The binder covered a largely hydrophobic surface on a PAS domain-containing protein from an uncultured Clostridium species, formed by a β-sheet, adjoining loops and the N-terminus. The binder was a 74-residue miniprotein that laid two helices across this surface. All structures and binding effects described here were computed, not measured.

Target sequence: MPLAFCVIELVFDEKGHGVDFVFRYCNEMMADVEGIPISEMINRSFYEVFENGDKKWLVTYADVALNGNKHTLTDYSPEINKHLTIYCYQPIPGYCACILIPK

Starting binder, the first working design: MLTKLEIEKIELKELAFSRLKEMKEIFMEEPLDYFKEQGLSDEEIEKLWDEVYEKGVEFFDKIIDEIYKKKEEQ

Modelled complex:
Amino acid sequence: MPLAFCVIELVFDEKGHGVDFVFRYCNEMMADVEGIPISEMINRSFYEVFENGDKKWLVTYADVALNGNKHTLTDYSPEINKHLTIYCYQPIPGYCACILIPK
Amino acid sequence: MLTKLEIEKIELKELAFSRLKEMKEIFMEEPLDYFKEQGLSDEEIEKLWDEVYEKGVEFFDKIIDEIYKKKEEQ
């Protein structure tokens, strides 16, 4: 299936800033895009999976999860060395659902 | 017979399922060029979205149940 889909749960600090997120759902194409088996992503945080993960993603994902804003991002992912287009929206409060398209 | 928490759970599931379906209508138009470049027909693209939707419904049904189970255990 060529649609990479995941759902993440945002982790916030005491000031309400997004400081991490946890992979709660990943389909098989998401694992293929990330190059990591589903079993190694599910219930692991972004920084557990990618020790030096770029924090630029957190601002957007936190806005989605807290405020319900929808975003489309096209940017380089140093985590997997690929350019991605990411479509994200709030499915329920505190969560961000994402579709990833490698470019 | 339904409690306040049970009503809230049902309403949240309905919202989550509706937003998942809305994502298809809003976001999927933008990646159309990508799917065409991969050689997919309109029918193949629809099947891919149907699978994302069906699996997404399974997930949100489960996670919302878990959220409300924890609320009941307070």

## Design 1: L40R

Binder Leu40, in the loop between the helices, only grazed target Pro2. The L40R variant's affinity probably stayed level with that of the working design, and the substitution was not kept. Arginine made similarly slight contact with target Met1, suggesting that this peripheral position contributed little.

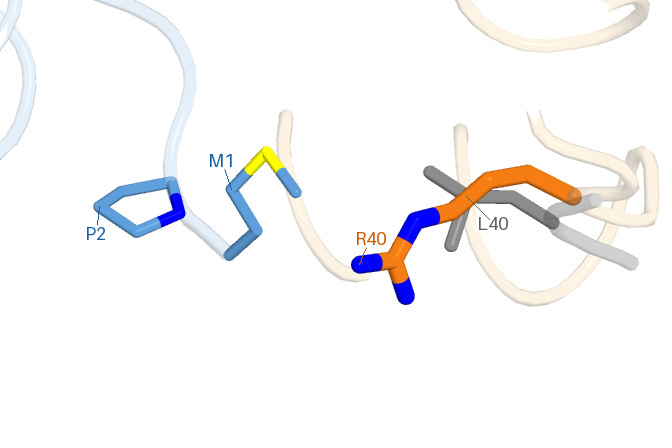
L40R near target Met1 and Pro2, with the old side chain in gray, the new one in orange and target residues in blue. In every panel, a dashed line is a polar contact in that particular model; some don't hold up in repeat predictions, and the text doesn't count them.

## Design 2: I26N

Ile26, in binder helix 1, lay just within reach of target Lys70. I26N was predicted to be binding-neutral and was set aside. Asparagine also only brushed Lys70, so there was apparently little hydrophobic contact to lose.

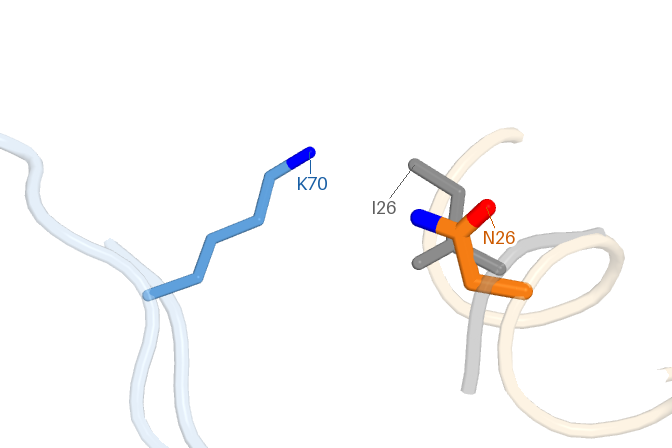
I26N beside target Lys70.

## Design 3: E51D

Glu51, in binder helix 2, rested against target Met1. The E51D variant's affinity was estimated to be close to that of the working design, which stayed unchanged. The shorter aspartate had no stable target contact, implying that the Met1 contact was dispensable here.

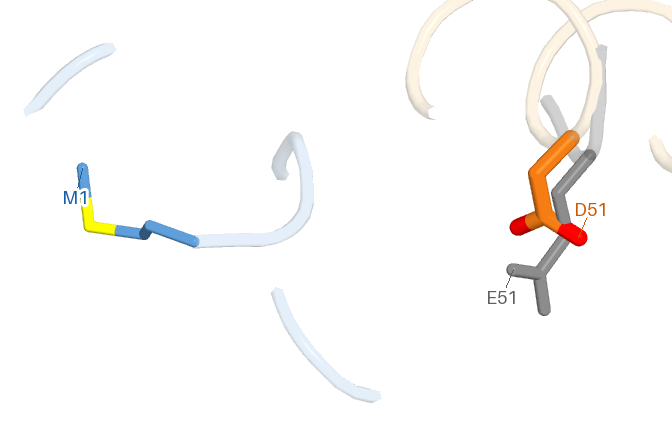
E51D with target Met1.

## Design 4: A16F

Ala16, in binder helix 1, lightly touched target Pro91 and Ile92. With A16F, predicted affinity fell far below that of the working design, and the substitution was dropped. The variant could not be placed reliably on the target, so its contacts were unknown. A phenyl ring may have been too large for the gap between the helix and this target loop.

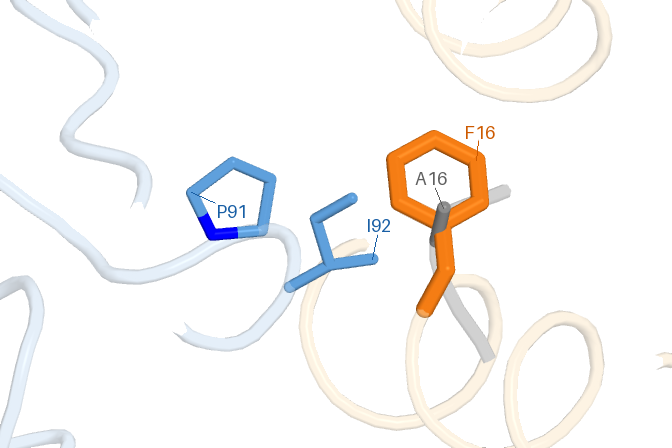
A16F near target Pro91 and Ile92.

## Design 5: L48M

Leu48, in binder helix 2, lay against target Met1, Pro2 and Leu3. The L48M variant's affinity probably rose above that of the working design, which it replaced. Methionine kept the same partners, while binder Phe35 gained contact with target Ile101. A flexible, unbranched side chain may have fitted the target's N-terminus more easily and let its neighbours settle.

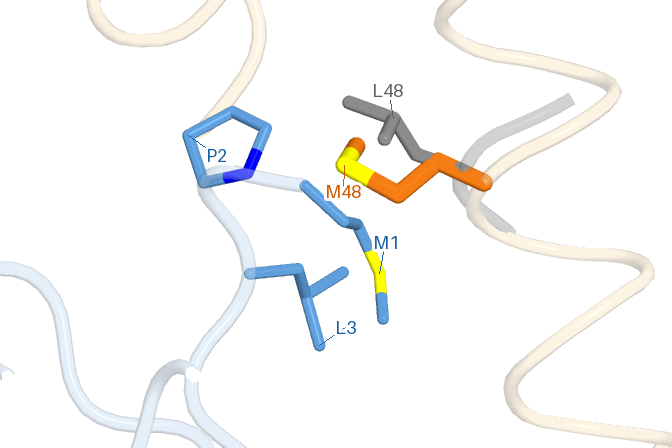
L48M against target Met1, Pro2 and Leu3.

## Design 6: L12F

Leu12, in binder helix 1, contacted target Ile92. L12F was a large predicted loss for binding and was discarded. Phenylalanine kept Ile92 and reached target Pro93, but binder Pro31, Tyr34 and Ile67 lost contact with target Tyr87, Pro102 and Tyr95, respectively. These scattered losses suggested that the bulkier ring disturbed the seating of the whole binder.

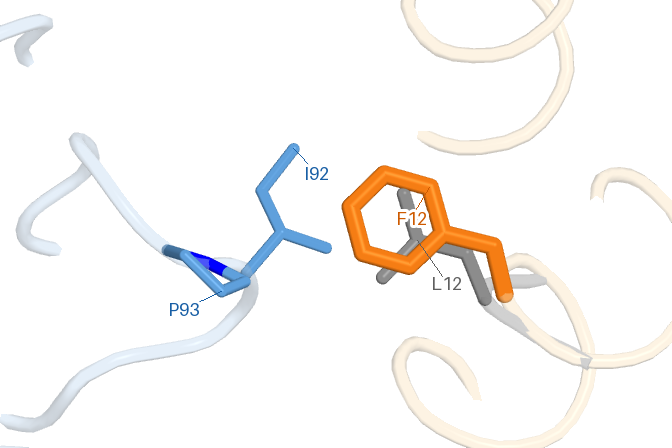
L12F with target Ile92 and Pro93.

## Design 7: W49F

Trp49, in binder helix 2, covered target Leu3 and Ile99. The W49F variant's affinity was estimated to be higher than that of the working design, and it was carried forward with L48M. Phenylalanine retained both contacts. Binder Arg19 exchanged a hydrogen bond to target Gln90 for one to the backbone of target Gly68, binder Glu22 formed one to target Tyr89, and binder Leu20 met target Pro91. Although a few other contacts lapsed, the smaller ring may have let helix 1 sit more favorably.

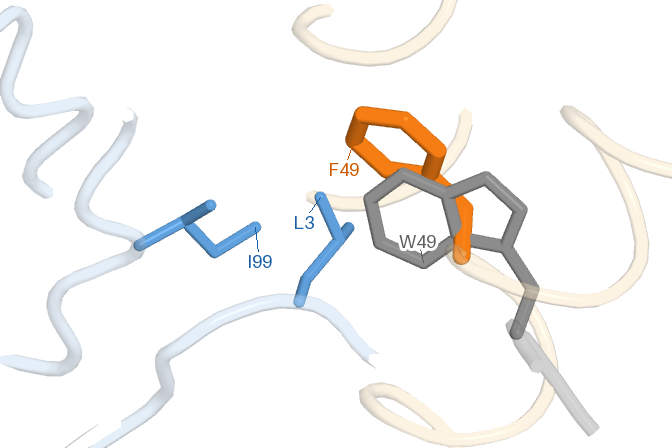
W49F over target Leu3 and Ile99.

## Design 8: F27S

Phe27, in binder helix 1, lay across target Tyr87, Cys88 and Tyr89. Predicted affinity diminished with F27S, so phenylalanine stayed. Serine reached only Tyr87, and the new hydrogen bonds to target Gly68 and Tyr89 disappeared. A small polar side chain probably left this aromatic patch poorly covered.

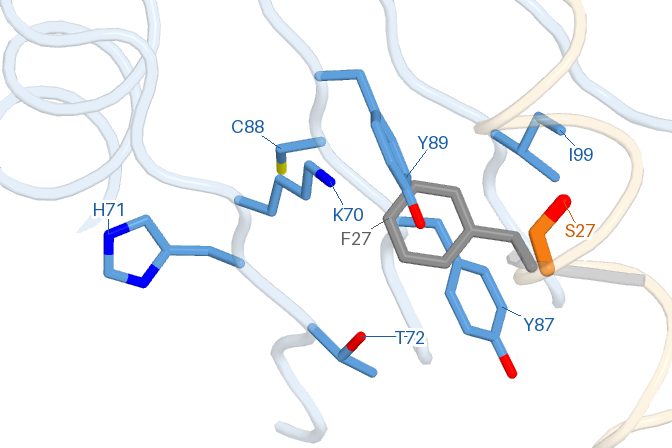
F27S with target Lys70, His71, Thr72, Tyr87, Cys88, Tyr89 and Ile99.

## Design 9: P31A

Pro31, in binder helix 1, touched target Tyr87 and Ile101. The P31A variant's affinity probably exceeded that of the working design, and the substitution joined L48M+W49F. Alanine contacted only Tyr87, but target Lys70 gained a contact with binder Phe27 and a salt bridge with binder Glu30. Proline cannot donate a backbone hydrogen bond, so replacing it may have relaxed the helix and repositioned these neighbours.

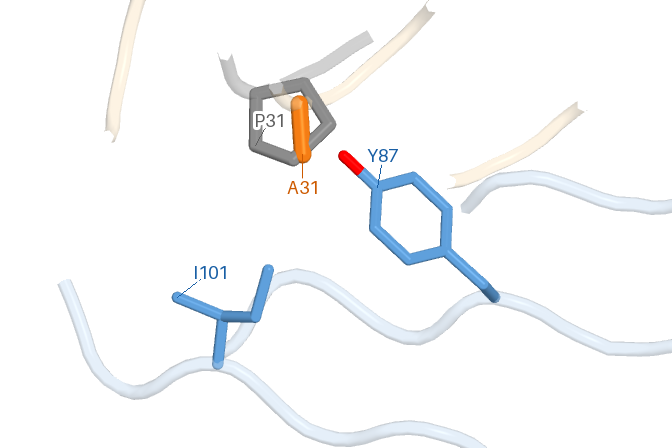
P31A beside target Tyr87 and Ile101.

## Design 10: V52G

Val52, in binder helix 2, nestled among target Leu3, Phe5 and Ile99. V52G was a predicted loss for binding and was not adopted. Glycine only skimmed target Met1, the binder shifted, and binder Glu22 lost its hydrogen bond to target Tyr89. Removing the side chain probably opened a hydrophobic cavity and may also have weakened the helix.

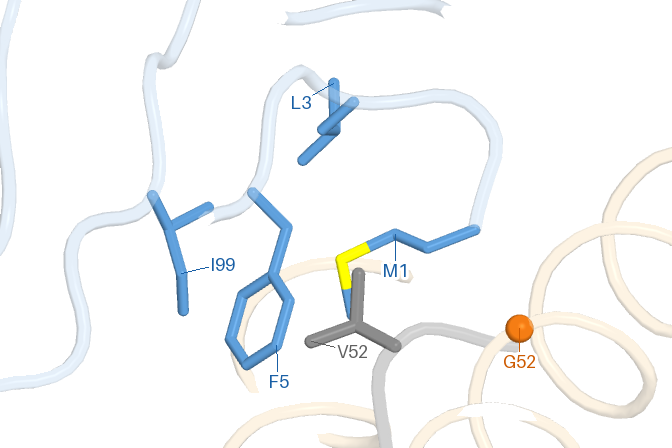
V52G with target Met1, Leu3, Phe5 and Ile99.

## Design 11: R19H

Arg19, in binder helix 1, hydrogen-bonded to the backbone of target Gly68 and Gln90 and leaned on target Tyr89 and Pro91. The R19H variant's affinity was estimated to be similar to that of the working design, which kept arginine. Histidine bonded to the backbone of Gln90 and Pro91, suggesting that hydrogen bonding to this loop mattered more than a full positive charge.

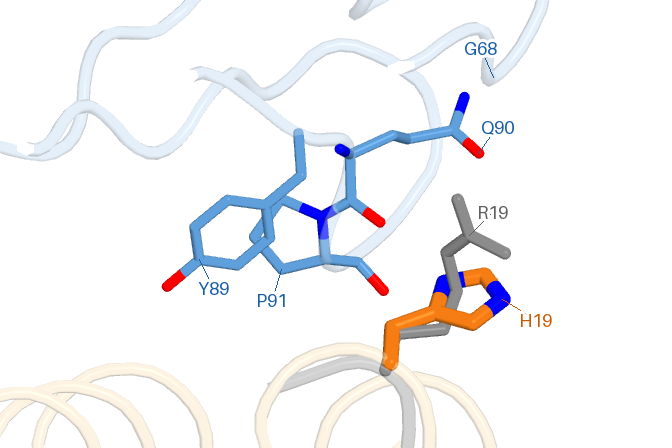
R19H with target Gly68, Tyr89, Gln90 and Pro91.

## Design 12: F27D

Binder Phe27 now contacted target Lys70 as well as Tyr87, Cys88 and Tyr89. F27D lowered predicted affinity relative to the working design and was not retained. Aspartate made only marginal contact with Tyr87 and formed no salt bridge to Lys70. As with serine, the loss of a broad nonpolar face was the likely cause.

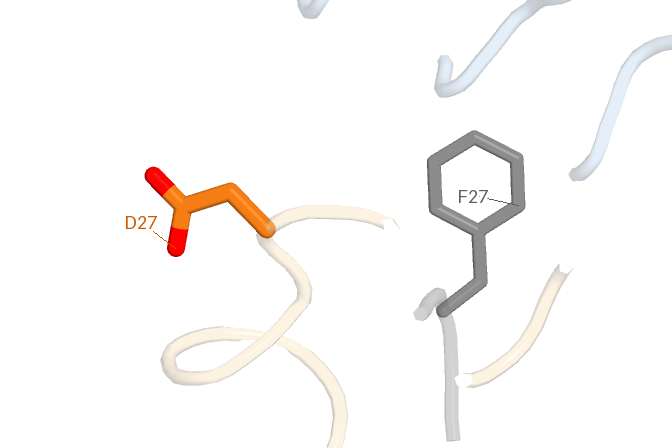
F27D with the previous binder overlaid on the new pose and no target residue close enough to be drawn.

## Design 13: F60N

Phe60, in binder helix 2, sat among target Val7, Pro91, Ile92 and Tyr95. The F60N variant's affinity probably sank far below that of the working design, and it was abandoned. Asparagine kept only Ile92, while binder Leu12 and Leu20 came away from target Ile92 and Pro91, respectively. A short polar amide was probably a poor occupant of this hydrophobic site.

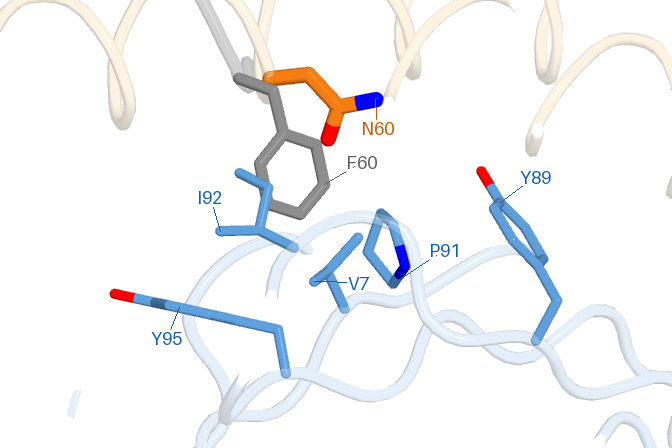
F60N with target Val7, Tyr89, Pro91, Ile92 and Tyr95.

## Design 14: F60M

F60M replaced the same binder ring amid target Val7, Pro91, Ile92 and Tyr95. It was computed to be binding-neutral, and the working design kept phenylalanine. Methionine contacted just Pro91 and Ile92. Together with the asparagine result, this suggested that the site needed nonpolar bulk but not necessarily an aromatic ring.

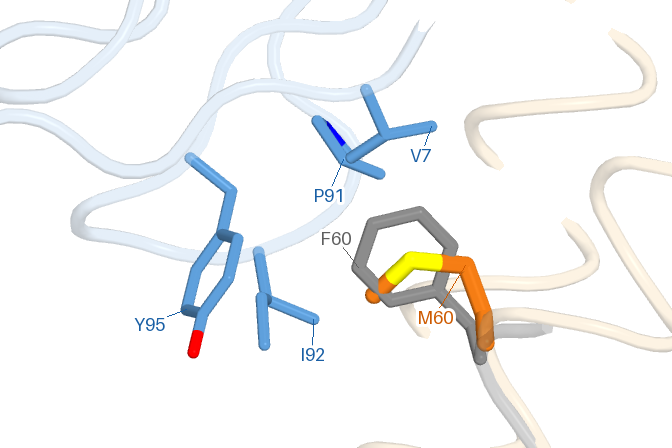
F60M with target Val7, Pro91, Ile92 and Tyr95.

## Design 15: F35H

Phe35, in binder helix 1, bridged target Met1, Leu3 and Ile101. The F35H variant's affinity was estimated to be much lower than that of the working design, so it went no further. Histidine held only Ile101, and binder Glu22 lost its hold on target Tyr89. The smaller, polar ring was probably ill suited to these nonpolar partners.

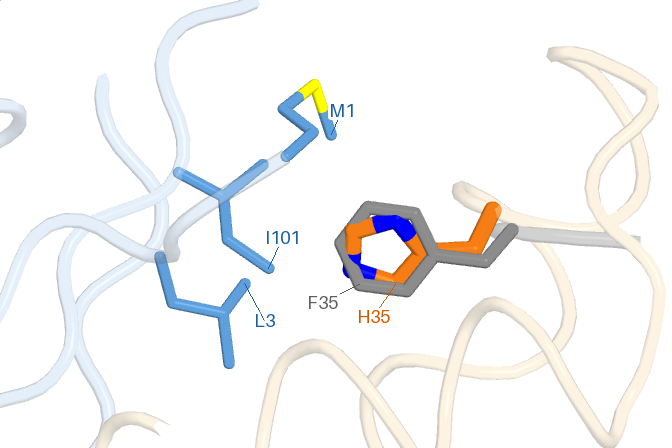
F35H with target Met1, Leu3 and Ile101.

## Design 16: V52L

V52L lengthened the binder side chain lying among target Leu3, Phe5 and Ile99. Predicted affinity dropped sharply from that of the working design, and valine remained. Leucine kept the same partners, but binder Met23 lost target Ala97 and Ile99, and binder Ile26 lost target Lys70. The extra bulk may have pushed part of helix 1 off the sheet. With the glycine result, this pointed to a site closely matched to valine's size.

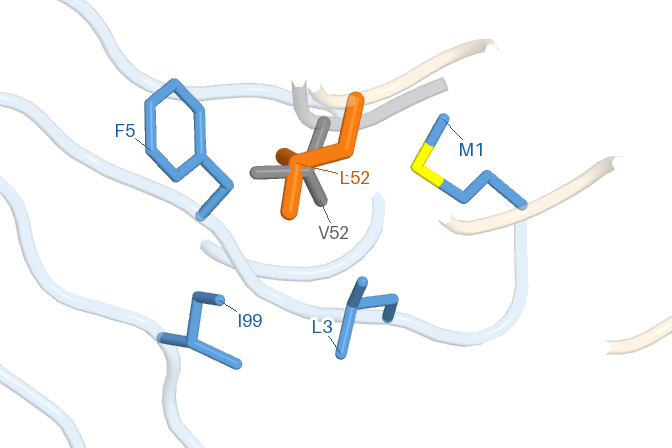
V52L with target Met1, Leu3, Phe5 and Ile99.

## Final design

The best design overall was design 9, carrying P31A+L48M+W49F. Its predicted binding was far better than that of the starting binder, and its interface was modelled with confidence.

Final sequence: MLTKLEIEKIELKELAFSRLKEMKEIFMEEALDYFKEQGLSDEEIEKMFDEVYEKGVEFFDKIIDEIYKKKEEQ

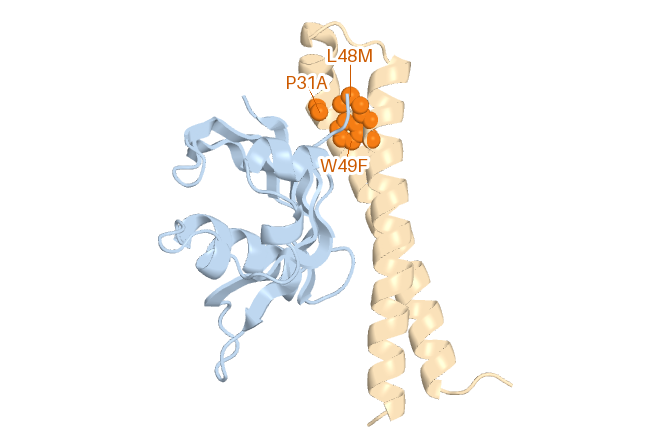
The final complex, with the target in pale blue, the binder in pale orange and side chains that differ from the start as orange spheres.

## What the target wants from a binder

The predictions favored well-fitted hydrophobic side chains across the sheet. On the binder, these were phenylalanine at 27 over target Tyr87 and Tyr89, phenylalanine at 35 against target Leu3 and Ile101, valine at 52 among target Leu3, Phe5 and Ile99, and phenylalanine or methionine at 60 beside target Pro91 and Ile92. Binder Met23 and Phe59 also covered the sheet but were not varied.

Further predicted gains came from methionine at binder position 48, phenylalanine instead of tryptophan at 49, and alanine instead of proline at 31. Arginine or histidine at 19 supplied hydrogen bonds to the target backbone, and peripheral positions 26, 40 and 51 tolerated the polar substitutions tried.

The predictions argued against polar residues at binder positions 27, 35 and 60, against either glycine or leucine at 52, and against phenylalanine at 12 or 16, where room beside the target's Pro91–Ile92 loop appeared limited.